The target is a bacterial DUF433 domain-containing protein: MSNTPNSEPLSRLRELVTSDPEIMRGTPVFKGTRIPVDLVADMLAQGATAQEILEGYPPLSEEMISLAPLHTLVLPMQRNPNRPDPRPALP

The starting binder is a nanobody, numbered sequentially along its chain: QVQLVESGGGLVQPRGSLRLSCAASGFTSRILMTSWYRQAPGKEREMVSTIFSLLGSTNYSDSVKGRFTISRDNAKNTVYLHMNSLKPEDTAVYYCNALLVGSNPWGQGTQVTVSS

Computed backbone of the complex, before any changes:
């Protein structure tokens, strides 16, 4: 039995996201909000908790926050290969 | 790294009940949500139910609402799917799925067969 990785949760994420040229020049945002999907994904990747994000962005739902990381997982697009990586000095 | 192991599948008569378990191991405190999916022969895998880690909210597909209940026991790092009023249409392999930052693991599946 082959596993179809990420296809079902990604379909759900796509249902929760819209790109409207009149909203932030087409930046993908969660439907019903002006909150970019990438912003939430980046906050989670940097260690923010879902609780902290919900408190800071009350229009989001648990589902939106929980699914946001899939936006990053699906798009392993070319990144700036020369970008410095100045990580915060945290243990 | 989270590993998921499903159990509790089996053969059951119509209108019967089963409880599936999805036991998680590894860095389980980072799980954002846990879902049950199922796949019947010749059909696409479909979502059955989801439970979210922060507030414990739940979602159900229309086909199982009122018959199935998802729950979580944090002490055992286990998510359950309580299936009642089972129908032959519920026959499928049931898969557990967790979503974390950077990872979206699946279990190996457990077969549920509802005899006609």
């Amino acid at each position: 039995m082959s596993n179809t990785p990420n296809s079902e949760p990604l379909s759900r994420l796509r249902e929760l996201v819209t790109s409207d040229p009149e909203i932030m020049r087409g930046t993908p945002v969660f439907k019903g909000t002006r909150i970019p999907v990438d912003l939430v994904a980046d906050m989670l990747a940097q260690g923010a908790t879902a609780q902290e994000i919900l408190e800071g962005y009350p229009p989001l739902s648990e589902e939106m926050i929980s699914l946001a990381p899939l936006h990053t997982l699906v798009l392993p697009m070319q990144r700036n290969p020369n970008r410095p990586d100045p990580r915060p000095a945290l243990p | 790294q989270v590993q998921l192991v499903e159990s509790g599948g089996g053969l059951v008569q119509p209108r019967g009940s089963l409880r599936l378990s999805c036991a998680a191991s590894g860095f389980t405190s980072r799980i954002l949500m846990t879902s049950w999916y199922r796949q019947a022969p010749g059909k696409e895998r479909e979502m059955v139910s989801t439970i979210f880690s922060l507030l414990g909210s739940t979602n159900y597909s229309d086909s199982v609402k009122g018959r199935f209940t998802i729950s979580r026991d944090n002490a055992k790092n286990t998510v359950y799917l309580h299936m009642n009023s089972l129908k032959p249409e519920d026959t499928a392999v049931y898969y557990c799925n967790a979503l974390l930052v950077g990872s979206n693991p699946w279990g190996q599946g457990t077969q549920v067969t509802v005899s006609s």

Every structure and binding outcome here is a computed prediction, not a measurement.

The first mutant is F52L, in the binder's CDR2 loop, where phenylalanine rests against target E62, E63 and S66. Is it fair to suspect that it binds more poorly than the starting design?

Prediction: Yes, far more poorly, and no reliable binding pose emerges. Leucine is hydrophobic too, but probably cannot replace a broad, flat ring against this helix. The starting design remains the current lead.

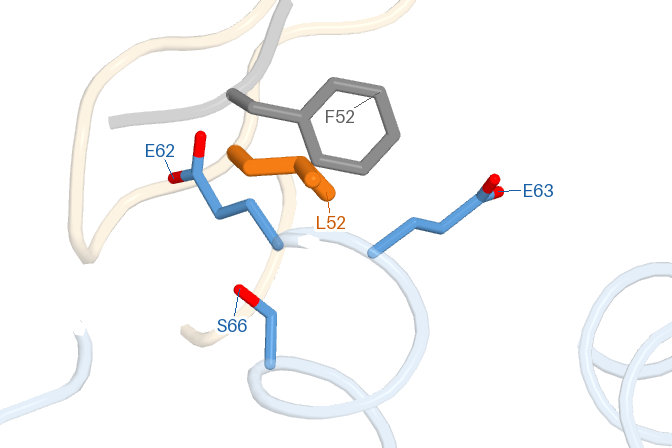
F52L, with the old side chain in gray, the new one in orange, and target E62, E63 and S66 in blue. These views use one predicted model apiece and draw its polar contacts as dashes; the text goes by what most predictions agree on, which may be fewer bonds.

In CDR1, binder L32 touches target S66 and P69. Is L32H expected to strengthen or weaken binding?

Prediction: It weakens binding sharply, leaving the binder's placement uncertain. A polar histidine may be a poor partner for proline's nonpolar ring.

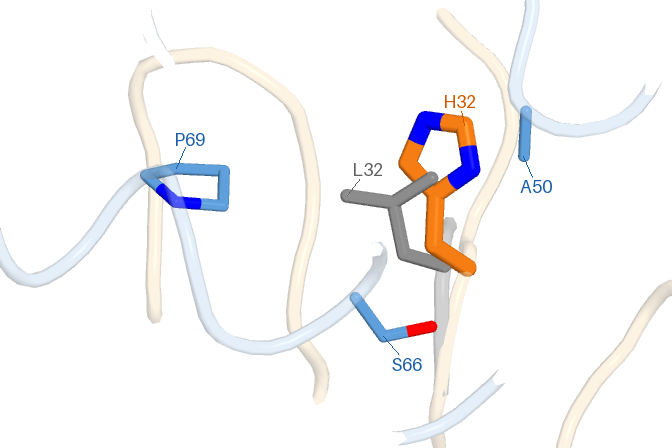
L32H laid onto the earlier design's pose, beside target A50, S66 and P69.

L32V puts valine at that same contact with target S66 and P69. Would it bind better or worse than the current lead?

Prediction: Much worse, with no convincing pose. Valine is shorter and branches closer to the backbone, which suggests that this position needs leucine's reach and shape as well as its greasiness.

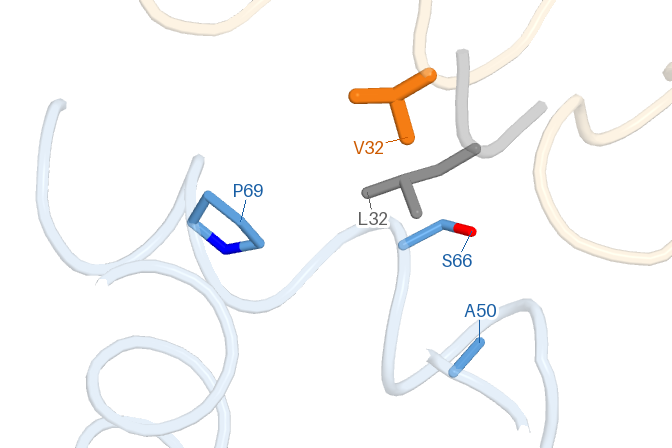
L32V near target A50, S66 and P69.

The next mutant pairs L99H with S103T in CDR3. Binder L99 lies against target L67 and L70, while binder S103 only grazes target L73. Does the pair gain or lose affinity?

Prediction: It loses a great deal, and the complex cannot be modelled with confidence. Putting histidine against two leucines is the likelier cause, though neither change is tested alone.

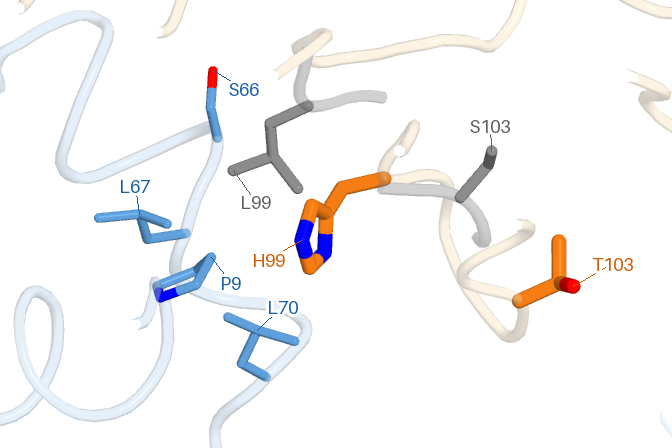
L99H and S103T with target P9, S66, L67 and L70.

Back in CDR1, binder M33 contacts target S66 and L67. As far as binding goes, is M33L one to keep or toss?

Prediction: Keep; binding improves greatly, and this mutant becomes the current lead. The new leucine sits against target L67, where its branched, less flexible side chain may fit more snugly than methionine. Elsewhere, binder N59 gains a hydrogen bond to target E63, and binder Y37 loses its packing against target E8.

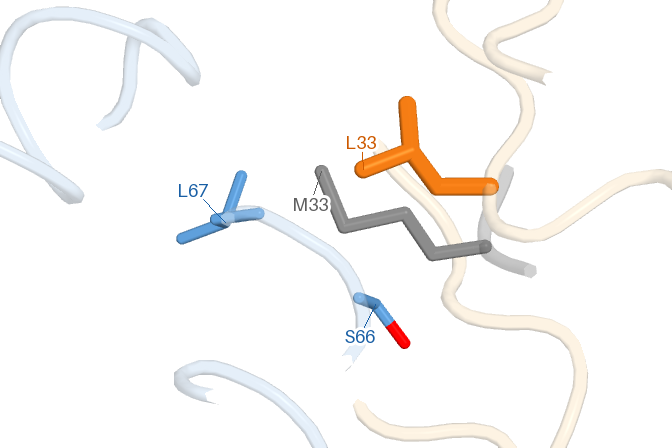
M33L beside target S66 and L67.

Now L32Y comes with N59G in CDR2. The old leucine touches target S66 and P69, and the asparagine makes that hydrogen bond to target E63. Would this mutant outcompete the current lead?

Prediction: No, it would probably lose by a wide margin, and it has no dependable pose. Tyrosine may crowd the leucine's spot, while glycine gives up the hydrogen-bonding side chain and may loosen the backbone. Either could be responsible.

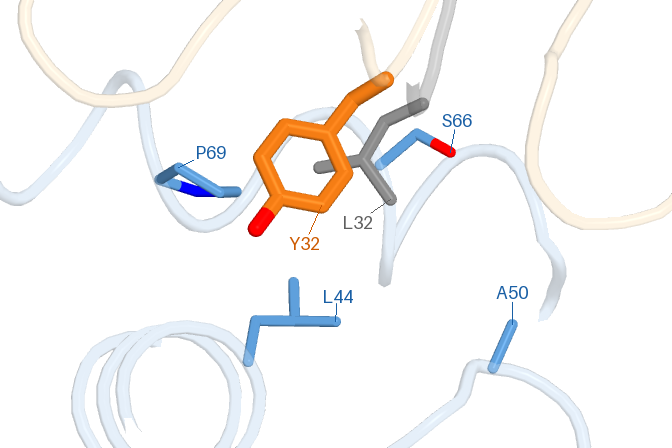
L32Y with target L44, A50, S66 and P69.

R30F replaces a CDR1 arginine that has no consistent contact with the target. Suppose a colleague expects weaker binding than the current lead: does the modelling agree?

Prediction: Yes, binding is far weaker, and the binder finds no clear position. The contacts do not explain this loss.

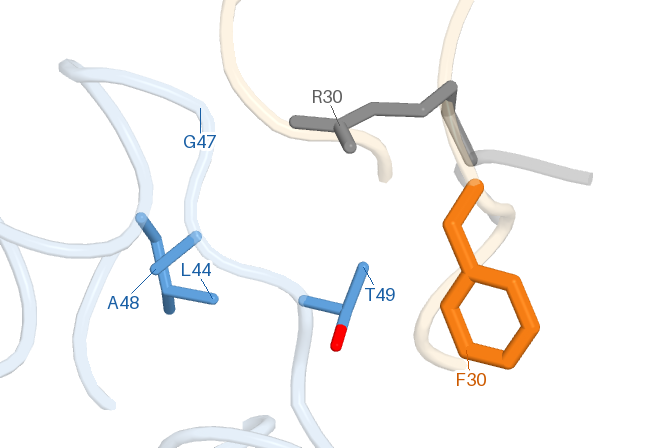
R30F laid onto the earlier design's pose, near target L44, G47, A48 and T49.

In CDR3, binder V101 leans on target L44 and A45. Should we expect V101A to strengthen or weaken binding?

Prediction: It strengthens binding, so V101A joins M33L in the current lead. Alanine keeps both contacts, while binder L32 now reaches target L44 and binder Y37 regains target E8. A smaller side chain may let the surfaces settle closer, outweighing the loss of binder S57's backbone hydrogen bond to target E62 and binder N59's bond to target E63.

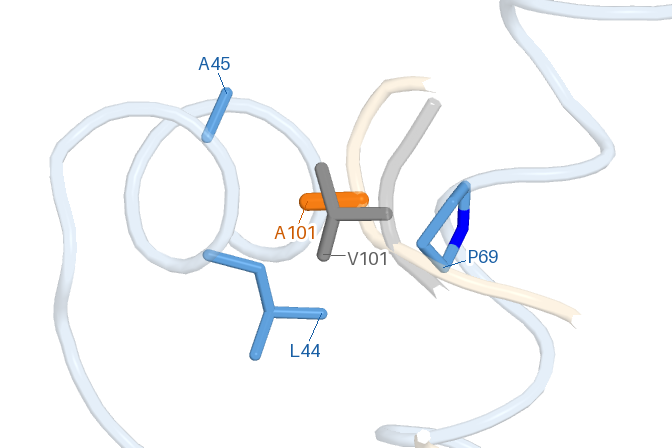
V101A beside target L44, A45 and P69.

Binder F52 now spans target E62, E63, S66 and L67. Would F52Y bind better or worse than the current lead?

Prediction: About the same, so the current lead stays. Tyrosine covers the same residues, suggesting that the ring does the work and the added hydroxyl is simply tolerated.

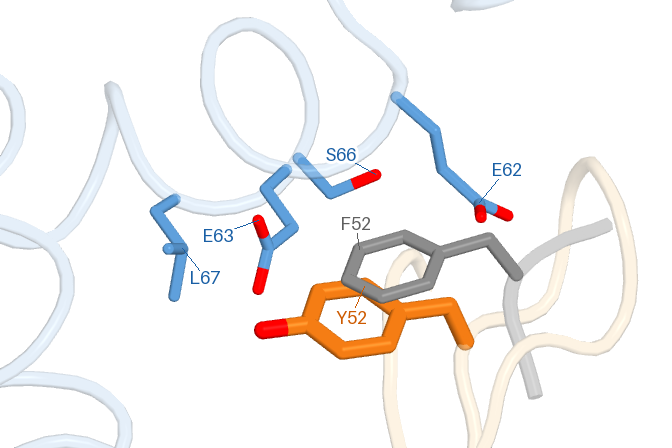
F52Y against target E62, E63, S66 and L67.

F52A puts a methyl group in place of the side chain covering that same stretch of helix. Does this mutant gain or lose affinity?

Prediction: It loses heavily. Alanine reaches only target E62, and the binder shifts: its L33 leaves target L67 to join binder T50 against target P9, and its Y37 stops packing against target E8. The ring appears to hold the surrounding interface in register.

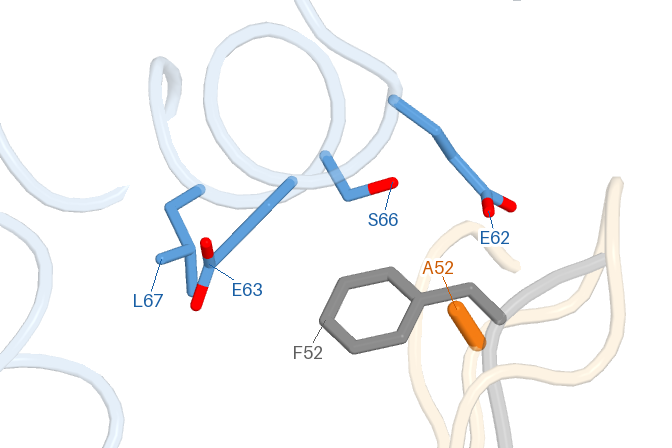
F52A with target E62, E63, S66 and L67.

L32F and L33V change neighbouring binder leucines, the first touching target L44, S66 and P69, the second target L67. Keep the pair or toss it?

Prediction: Toss; binding is much worse. Phenylalanine retains the old partners, but valine meets target S66 instead of L67. Binder L54 loses target Q51 and binder A101 loses target L44, although binder R30 gains hydrogen bonds to the backbone of target L44 and A48. Extra bulk at 32, shorter reach at 33, or both may spoil the fit.

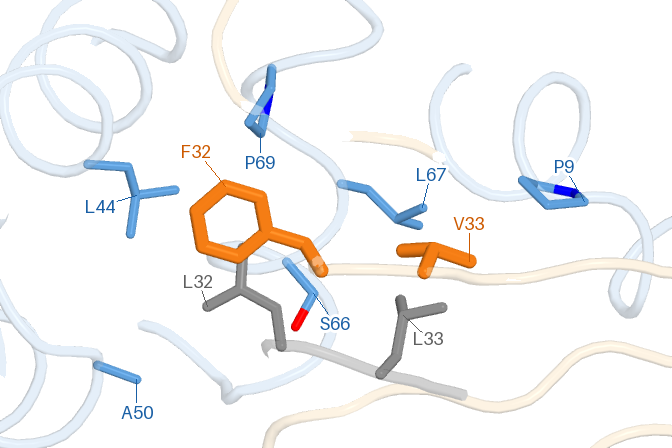
L32F and L33V among target P9, L44, A50, S66, L67 and P69.

Binder A101 nestles against target L44 and A45. Would A101T beat the current lead in a contest for the target?

Prediction: No, it would likely fall far behind. Threonine touches the same residues, so the contacts alone give no explanation. Like valine, it branches near the backbone, and it adds a hydroxyl to a spot that seems to prefer something tiny and nonpolar.

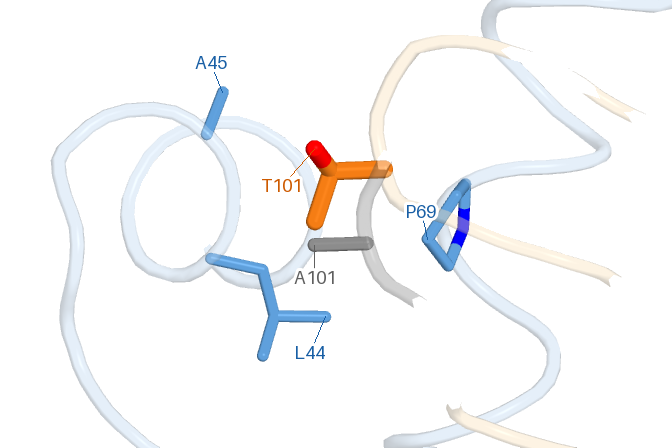
A101T near target L44, A45 and P69.

In the current lead, binder R30 hydrogen-bonds to the backbone of target G47. Is it true, as a colleague might argue, that R30H binds more poorly?

Prediction: No, binding is comparable, and the current lead is unchanged. Histidine makes no lasting contact, so the arginine's bond looks dispensable. Both are polar, which may be what separates them from phenylalanine here.

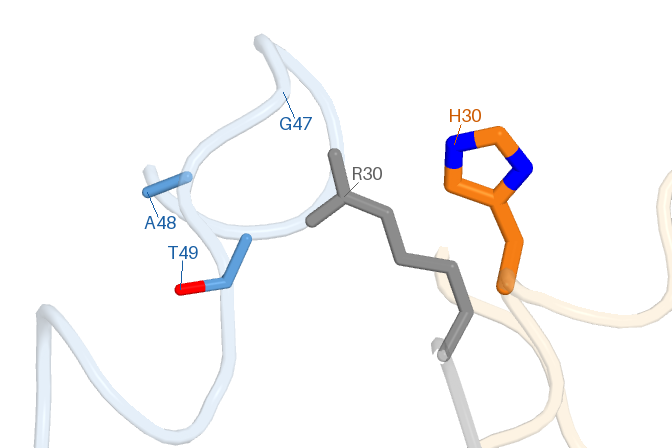
R30H beside target G47, A48 and T49.

Binder L99 now rests on target L70. Is L99F likely to strengthen or weaken binding?

Prediction: It weakens binding greatly. Phenylalanine touches target P69 as well as L70, but the pose moves. Binder L32 loses target P69, and binder Y37 loses both its packing and its hydrogen bond with target E8, while binder S57 gains a backbone hydrogen bond to target E62. The larger ring probably levers the binder out of position.

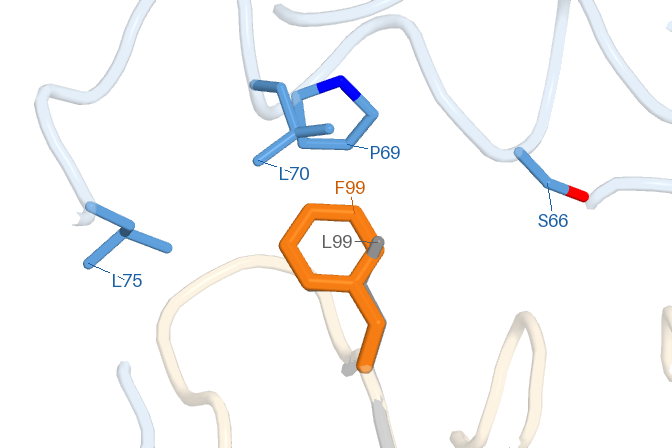
L99F with target S66, P69, L70 and L75, the old binder laid onto the new pose.

Next, F52Y is combined with N59H. Binder F52 covers target E62, E63, S66 and L67, and binder N59 now touches S7 in a target loop. Would this mutant bind better or worse than the current lead?

Prediction: Better, and both changes enter the current lead. Each new side chain keeps the old partners, and binder L54 loses a backbone hydrogen bond to target E62, so the contacts do not account for the gain. Since F52Y alone makes little difference, the benefit probably comes from N59H, by itself or together with the tyrosine.

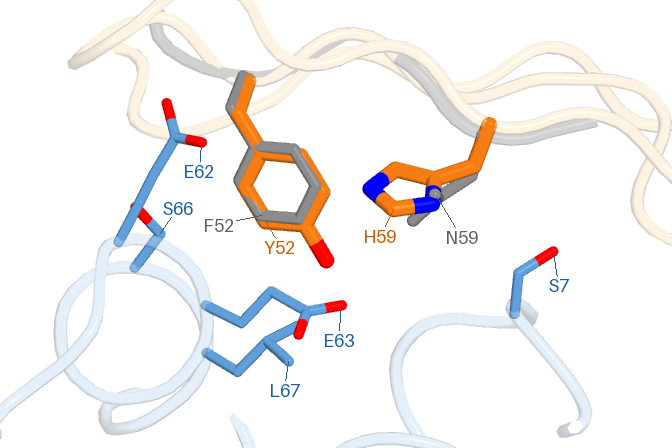
F52Y and N59H with target S7, E62, E63, S66 and L67.

Y52H exchanges that tyrosine, lying across target E62, E63, S66 and L67, for histidine. Is affinity gained or lost?

Prediction: Much of it is lost. The binder adopts a different pose, with histidine pressing against target S66 and hydrogen-bonding to its side chain and backbone. A smaller, more polar ring apparently cannot supply the same broad coverage, even with new hydrogen bonds.

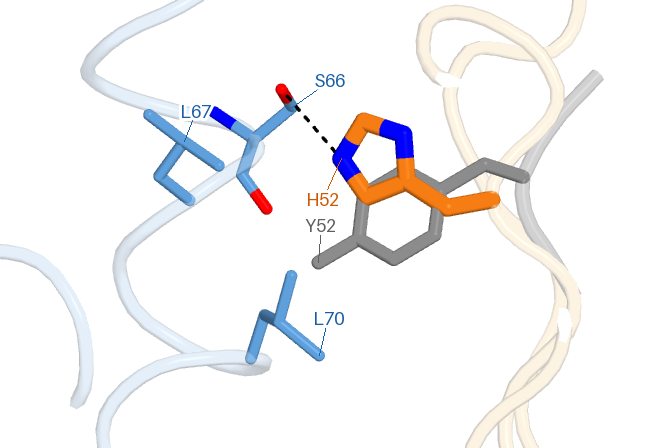
Y52H with target S66, L67 and L70, the old binder laid onto the new pose.

The best design overall carries M33L, F52Y, N59H and V101A. Its interface is modelled with confidence, and it is predicted to bind far better than the start: QVQLVESGGGLVQPRGSLRLSCAASGFTSRILLTSWYRQAPGKEREMVSTIYSLLGSTHYSDSVKGRFTISRDNAKNTVYLHMNSLKPEDTAVYYCNALLAGSNPWGQGTQVTVSS

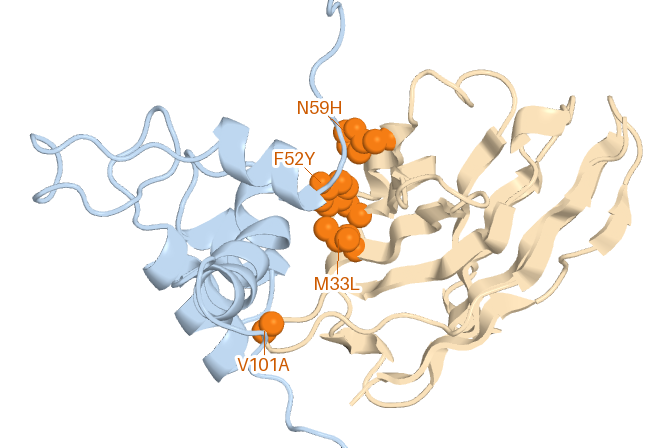
The final complex, with the target in pale blue, the binder in pale orange, and side chains that differ from the start as orange spheres.

For this target, the predictions favor closely fitted packing along its helical surface from E62 to L70. Binder position 52 needs a broad aromatic ring, either phenylalanine or tyrosine. Leucine is the best residue tried at binder position 32 (against target L44, S66 and P69), at 33 (against target L67) and at 99 (against target L70). At binder position 101, a small alanine best suits target L44 and A45.

Around that core, the binder's 55–57 stretch hydrogen-bonds to target E62, and its framework residues Y37 and M47 meet the target loop at S7 and E8, though none of these positions is varied. Histidine is favored at binder position 59 alongside Y52, and position 30 accepts arginine or histidine.

The predictions argue against a smaller side chain at binder position 52, histidine or valine at 32, branching at 101, and phenylalanine at 30 or 99. They also caution against chasing hydrogen bonds at the expense of fit, since several mutants gain them and are still expected to bind far worse.